User: The target is the sulfur carrier subunit of molybdopterin synthase from Parasutterella muris.

Target sequence: MSVKVLYFASLKDKVLKGEDSLELPEDVTTVEDLINYLSENDEALKAAFEEMPRLRFAVNQEMAKESTKIKDGDEVAFFPPVTGG

Starting minibinder, 92 residues: PSLEDILKIEDIEVIDIDSLEDLIELKNEVEKKVESKASEEKRDAVNDHFDENLNDAKKKVREKVDDEDEQEEAQDNFFVLILKIRRIIVEQ

A model of the two together, with the target as the first chain:
Amino acid sequence: MSVKVLYFASLKDKVLKGEDSLELPEDVTTVEDLINYLSENDEALKAAFEEMPRLRFAVNQEMAKESTKIKDGDEVAFFPPVTGG
Amino acid sequence: PSLEDILKIEDIEVIDIDSLEDLIELKNEVEKKVESKASEEKRDAVNDHFDENLNDAKKKVREKVDDEDEQEEAQDNFFVLILKIRRIIVEQ
Repeated sequence: MSVKVLYFASLKDKVLKGEDSLELPEDVTTVEDLINYLSENDEALKAAFEEMPRLRFAVNQEMAKESTKIKDGDEVAFFPPVTGG
Repeated sequence: PSLEDILKIEDIEVIDIDSLEDLIELKNEVEKKVESKASEEKRDAVNDHFDENLNDAKKKVREKVDDEDEQEEAQDNFFVLILKIRRIIVEQ
């Protein structure tokens, strides 16, 4: 499953990249699963997700929740808390 | 398609006149940067520009809306608008 991930503002600064193109296991099907996958495979993202519990999520330009399903070709954006900068 | 066309087609809610003025200014800045750069550089410049303006836009929305729930909705609408603008720039 191919997914593009976007990182904005202070999150982008913390992880030192603005986007990833990822090939995900088939058992990654929700935003929550993606967050867990990223945390397990990137220490900077793990730290960022732990420090920013109020992150906002979007899938294909629509605001999403952790339970929102993702599919092949989707774009997932992570937005930091309002005062994270 | 222009930013104004996107706002009409996607039924994006306009919060108030100050927010609309900010969107118009942001649109002009984005169009200027995009026209002067290549495709990959275009995407990076757009992301950097939106990051720089995101906190200012959030502060402006907070000043105009007293209800905390309406502030979050306004911020979410702004994030969606930023993503739609980015998509149009990348796809063009």

Where does the binder sit?

Reply: Its helices 3 and 4 cover target strands bearing Phe8 and Phe79, bordering polar residues, and the tail around Val82. These structures and binding effects, however plausible, are computed rather than measured.

User: Is the combination of His49Glu, Phe79Ala and Ile82Phe favourable for binding?

Reply: Binder Phe79, on helix 4, rests against target Arg56, Met63 and Phe79; the other two make no lasting contact. The prediction is favourable, and all three replacements carry forward. Ala79 touches only target Phe79, the pose shifts, and binder Asn47 gains a hydrogen bond to target Glu19. Removing bulk may let the helices settle, but no single replacement can take the credit.

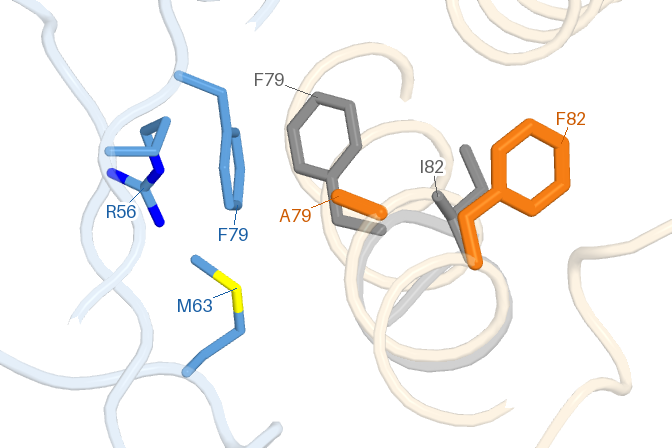
Phe79Ala and Ile82Phe, with old side chains gray, new ones orange, and target Arg56, Met63 and Phe79 blue. Throughout, dashed lines are the polar contacts of just the one model drawn; the discussion ignores those that don't recur across predictions.

User: Does Asp51Leu help or harm binding?

Reply: Asp51, on helix 3, hydrogen-bonds to the backbone of target Ala9. The replacement greatly harms predicted binding. No reliable pose emerges, probably because leucine cannot make that bond.

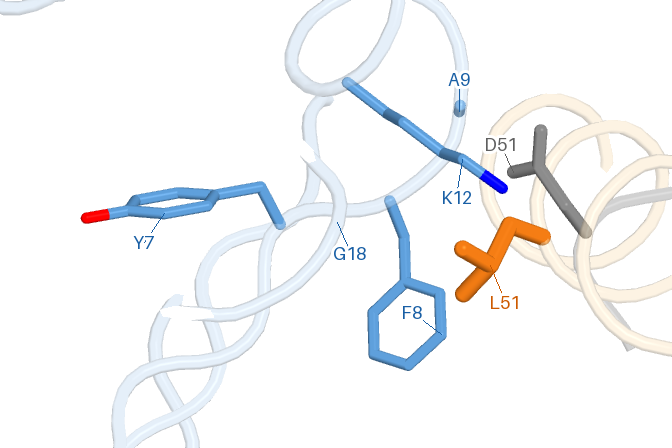
Asp51Leu laid onto the earlier pose, near target Phe8, Ala9 and Lys12.

User: Does Asn47Ser make the binder stickier?

Reply: Asn47, on helix 3, supplies the hydrogen bond to target Glu19. The mutant is predicted to be less sticky. Its placement is uncertain, and serine may be too short to reach across.

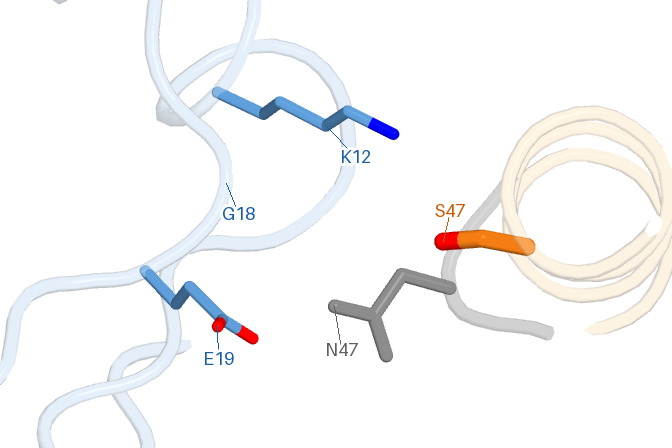
Asn47Ser with target Lys12, Gly18 and Glu19.

User: Does Glu72Asp gain or lose affinity against the best design so far?

Reply: Glu72, on helix 4, forms a salt bridge with target Arg54. Predicted affinity is about the same, so Glu72 stays. The shorter aspartate has no steady partner, suggesting that this bridge contributes little.

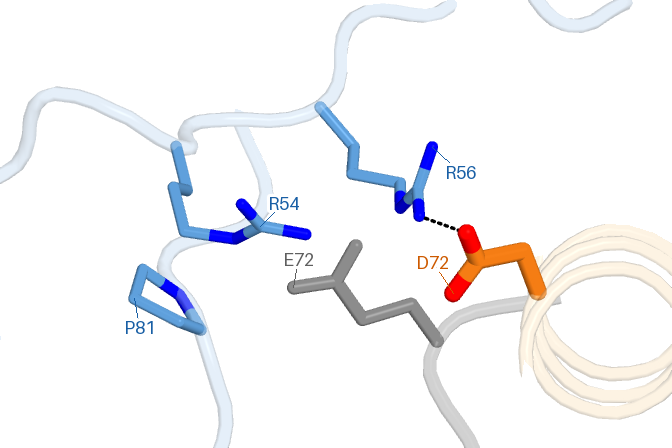
Glu72Asp with target Arg54, Arg56 and Pro81.

User: Is Arg87Leu a favourable change?

Reply: Arg87, on helix 4, lies against target Gln61 and hydrogen-bonds to it. The prediction is strongly unfavourable. The mutant has no dependable pose, perhaps because leucine offers that amide no polar partner.

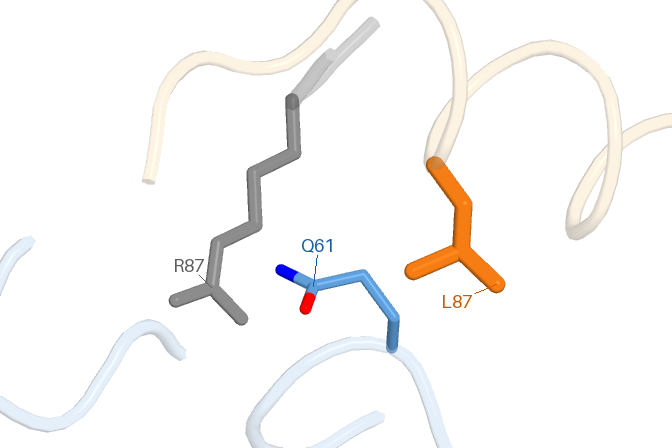
Arg87Leu laid onto the earlier pose, beside target Gln61.

User: Tell me plainly whether Glu72Gln helps or harms.

Reply: Binder Glu72 still pairs with target Arg54. The replacement helps predicted binding and is kept. Gln72 nestles against target Arg56, Pro81 and Val82, hydrogen-bonding to the Val82 backbone. Binder Asn47, Lys58 and Arg62 also gain contacts with target Phe8, Pro81 and Val82, respectively. An uncharged side chain seems better suited to this largely nonpolar tail.

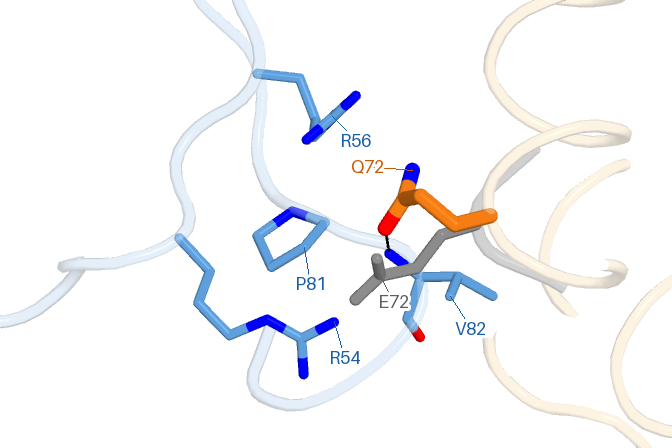
Glu72Gln with target Arg54, Arg56, Pro81 and Val82.

User: Do Asn47Gln, Leu54Phe and Ala79Lys together make it stickier?

Reply: Binder Asn47 touches target Phe8, while Leu54 and Ala79 both meet target Phe79. The mutant is predicted to be far less sticky. It cannot be placed reliably. Burying lysine beside an aromatic ring could be costly, but the three effects are not separated here.

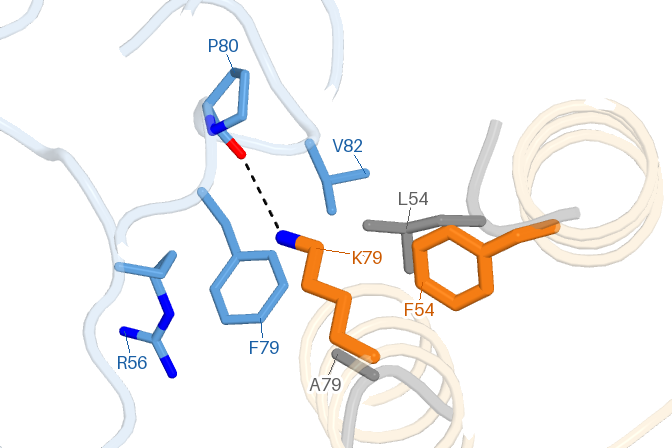
Ala79Lys and Leu54Phe with target Arg56, Phe79, Pro80 and Val82.

User: Does Asp76His gain or lose affinity?

Reply: Asp76, on helix 4, forms a salt bridge with target Arg56 and touches Met63. The mutant loses much of its predicted affinity. No convincing pose remains, plausibly because the bulkier, mostly neutral histidine cannot replace the negative charge.

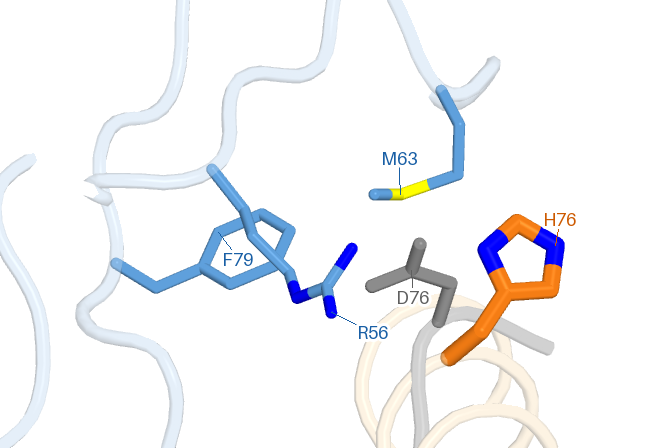
Asp76His with target Arg56, Met63 and Phe79.

User: Is Arg86Lys favourable?

Reply: Arg86, on helix 4, leans on target Leu6 and forms salt bridges with Glu19 and Glu75. The computed effect is very unfavourable. The pose becomes uncertain although the charge is preserved, so arginine's reach and broad hydrogen-bonding tip probably matter.

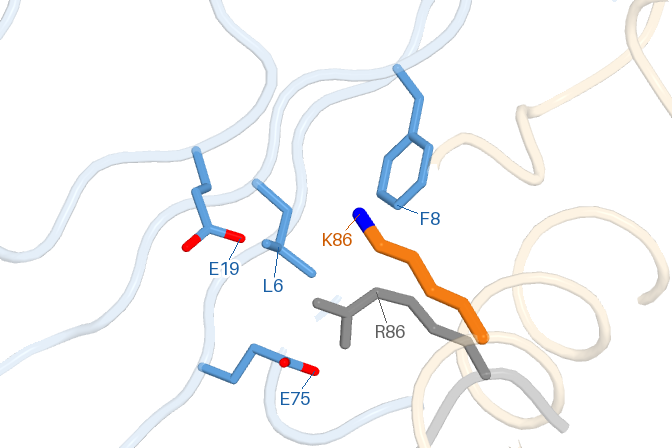
Arg86Lys with target Leu6, Phe8, Glu19 and Glu75.

User: Does Glu68Lys help or harm?

Reply: Glu68, on helix 4, pairs with target Arg54 and touches Thr83. The replacement badly harms modelled binding. Lys68 puts a positive charge beside Arg54, and the contacts recently gained by binder Asn47, Lys58 and Arg62 disappear. Repulsion likely disturbs the wider interface.

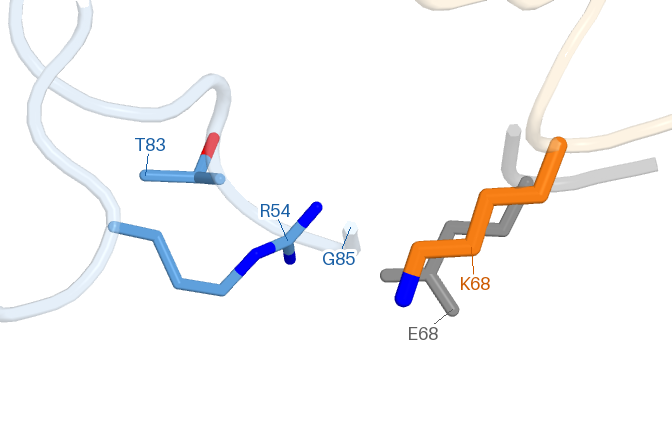
Glu68Lys with target Arg54, Thr83 and Gly85.

User: Is the binder stickier with Gln71Glu, Gln75Asp and Arg87Leu?

Reply: Both helix 4 glutamines touch target Val82, and Gln75 hydrogen-bonds to the target backbone at Pro80 and Val82. Arg87 meets target Gln61. The mutant is expected to be far less sticky, and it has no trustworthy pose. Arg87Leu was damaging alone, so the new acids are not necessarily to blame.

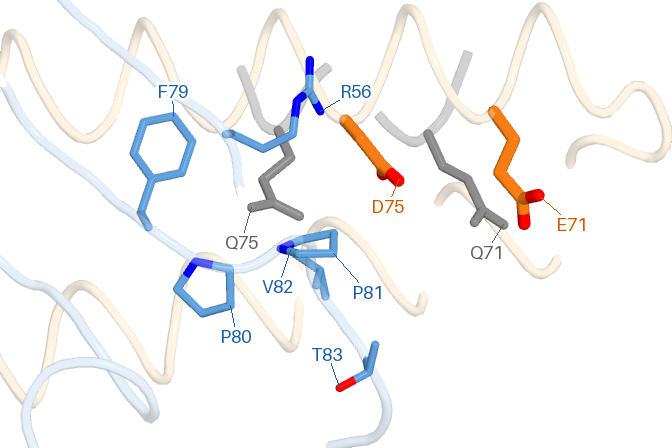
Gln75Asp and Gln71Glu with target Arg56, Pro80, Pro81 and Val82.

User: Does Gln72Leu gain or lose affinity?

Reply: Binder Gln72 contacts target Arg56, Pro81 and Val82, with a hydrogen bond to the Val82 backbone. Predicted affinity is roughly conserved, and Gln72 stays. Leu72 lies against target Pro81 and Thr83. Binder Lys58 moves its backbone bond from target Pro81 to Pro80, while binder Asn47 and Asp51 lose some packing. Since leucine does about as well, neutral packing at Pro81 may matter more than glutamine's hydrogen bond.

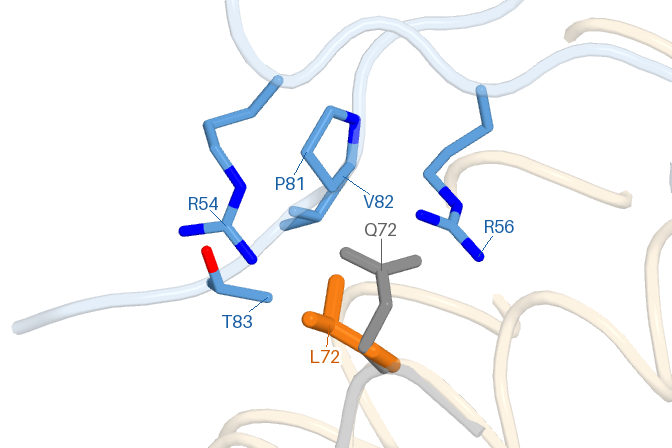
Gln72Leu with target Arg56, Pro81, Val82 and Thr83.

User: Could you say whether Leu83Ala is favourable?

Reply: Leu83, on helix 4, fits among target Phe8, Gln61 and Ala77. The prediction is highly unfavourable. No clear pose survives, probably because alanine leaves a cavity in the middle of the interface.

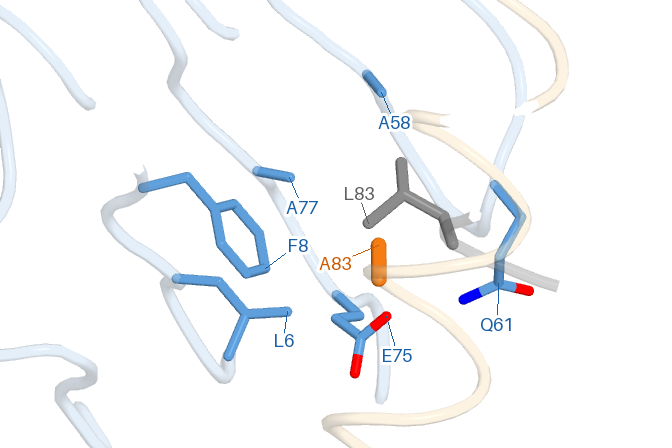
Leu83Ala laid onto the earlier pose, among target Phe8, Gln61 and Ala77.

User: Does Leu54Phe alone help or harm?

Reply: Leu54, on helix 3, touches target Phe79. The replacement greatly helps predicted binding, and this mutant becomes the best design so far. Phe54 spans target Ala9, Phe79 and Pro80, although binder Gln75 loses its bond to the Pro80 backbone. The larger ring appears to fill a nonpolar hollow. The earlier failure alongside Asn47Gln and Ala79Lys therefore probably involves one or both of those replacements.

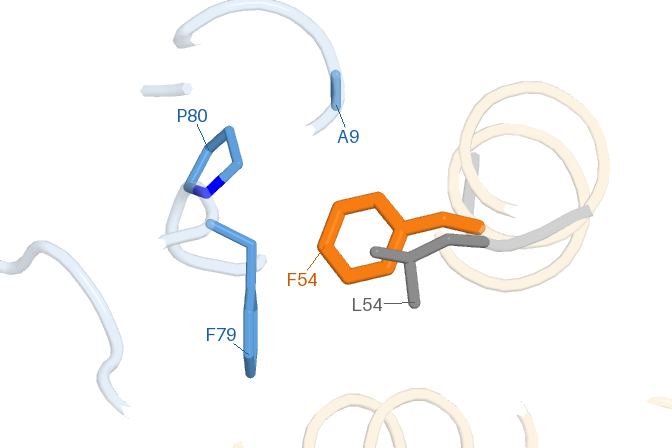
Leu54Phe with target Ala9, Phe79 and Pro80.

User: Does Phe50Tyr make it stickier?

Reply: Phe50, on helix 3, rests on target Phe8. The mutant is modelled as much less sticky. Tyr50 touches both target Phe8 and Phe79, and binder Leu83 also reaches that Phe79, but binder Gln72 leaves target Pro81. These contacts do not readily explain the loss; burying an unpaired hydroxyl might.

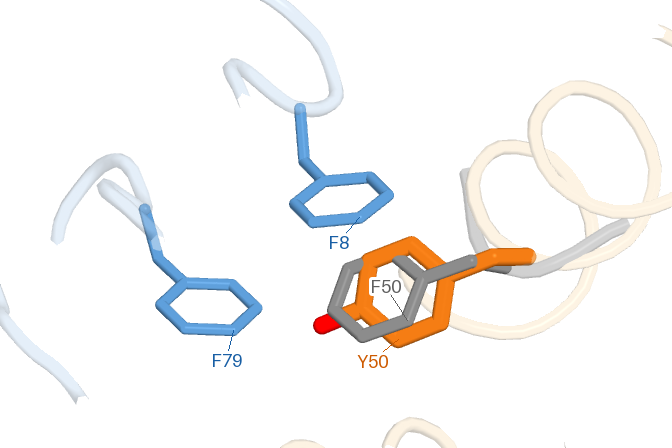
Phe50Tyr with target Phe8 and Phe79.

User: Does Phe78Leu gain or lose affinity?

Reply: Phe78, on helix 4, has no persistent target contact. Predicted affinity falls sharply. Leu78 has none either, yet binder Asn47, Asp51 and Phe54 lose packing against target Phe8, Ala9 and Pro80, respectively, while Leu83 gains target Phe79. The ring may brace helix 3 from within the binder.

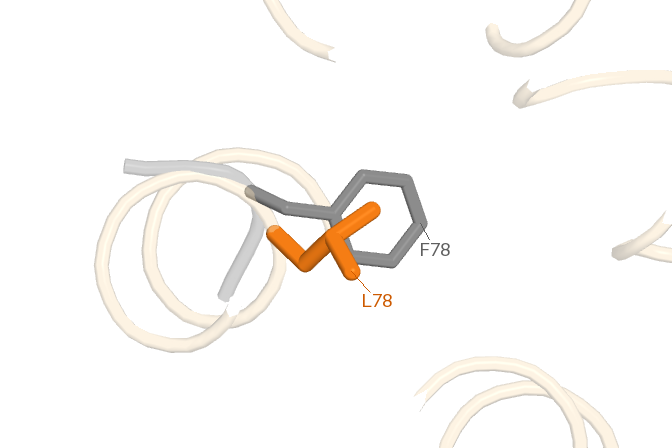
Phe78Leu, with no target residue close enough to draw.

User: Are Asp51Ser, Arg87Pro and Ile89Val favourable together?

Reply: Binder Asp51 touches target Ala9, bonds to its backbone and pairs with Lys12. Arg87 hydrogen-bonds to target Gln61, and Ile89 has no steady target partner. The prediction is strongly unfavourable. Ser51 keeps only the backbone bond, and Pro87 merely grazes Gln61. Among other shifts, binder Leu83 gains contacts, while Arg86 loses target Glu75 and approaches the like-charged Lys4. Lost salt bridges or proline distorting helix 4 could be responsible, but neither is isolated.

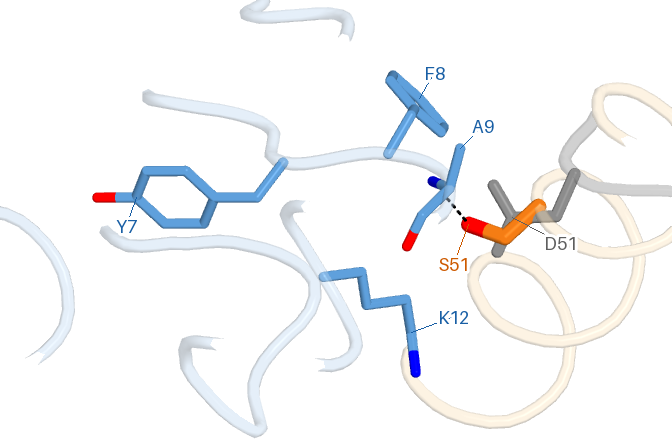
Asp51Ser with target Tyr7, Phe8, Ala9 and Lys12.

User: Which design is best overall?

Reply: The one carrying His49Glu, Leu54Phe, Glu72Gln, Phe79Ala and Ile82Phe. Its predicted binding is far better than the starting design's, and its interface is modelled with confidence.

Final sequence: PSLEDILKIEDIEVIDIDSLEDLIELKNEVEKKVESKASEEKRDAVNDEFDENFNDAKKKVREKVDDEDEQQEAQDNFAVLFLKIRRIIVEQ

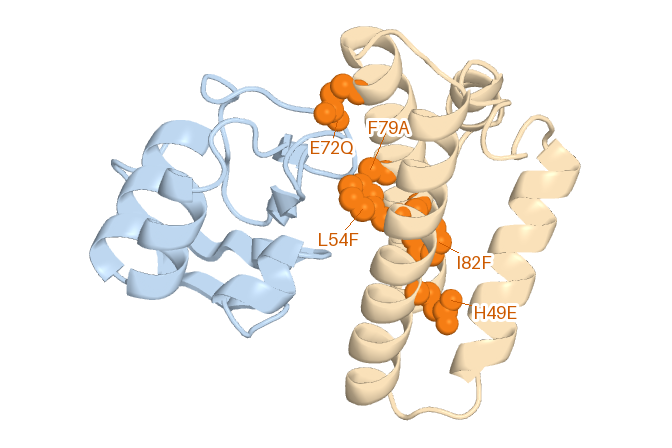
The whole final complex, with the target pale blue, the binder pale orange and side chains that differ from the start as orange spheres.

User: What does this target want from a binder?

Reply: The predictions favour a nonpolar centre over target Phe8 and Phe79, made of binder Phe50, Phe54 and Leu83, with Phe78 probably supporting the fold. Alanine fits at binder position 79, though it is never tested alone. At position 72, uncharged glutamine or leucine suits the target's tail.

Around that centre, they favour matched polar partners: binder Asp51 for target Ala9 and Lys12, Glu68 for target Arg54, Asp76 for target Arg56, Arg86 for target Glu75, and Arg87 for target Gln61. They argue against removing or reversing those charges, substituting lysine at binder position 86, adding a hydroxyl at 50, or shrinking the side chains at 47, 78 and 83.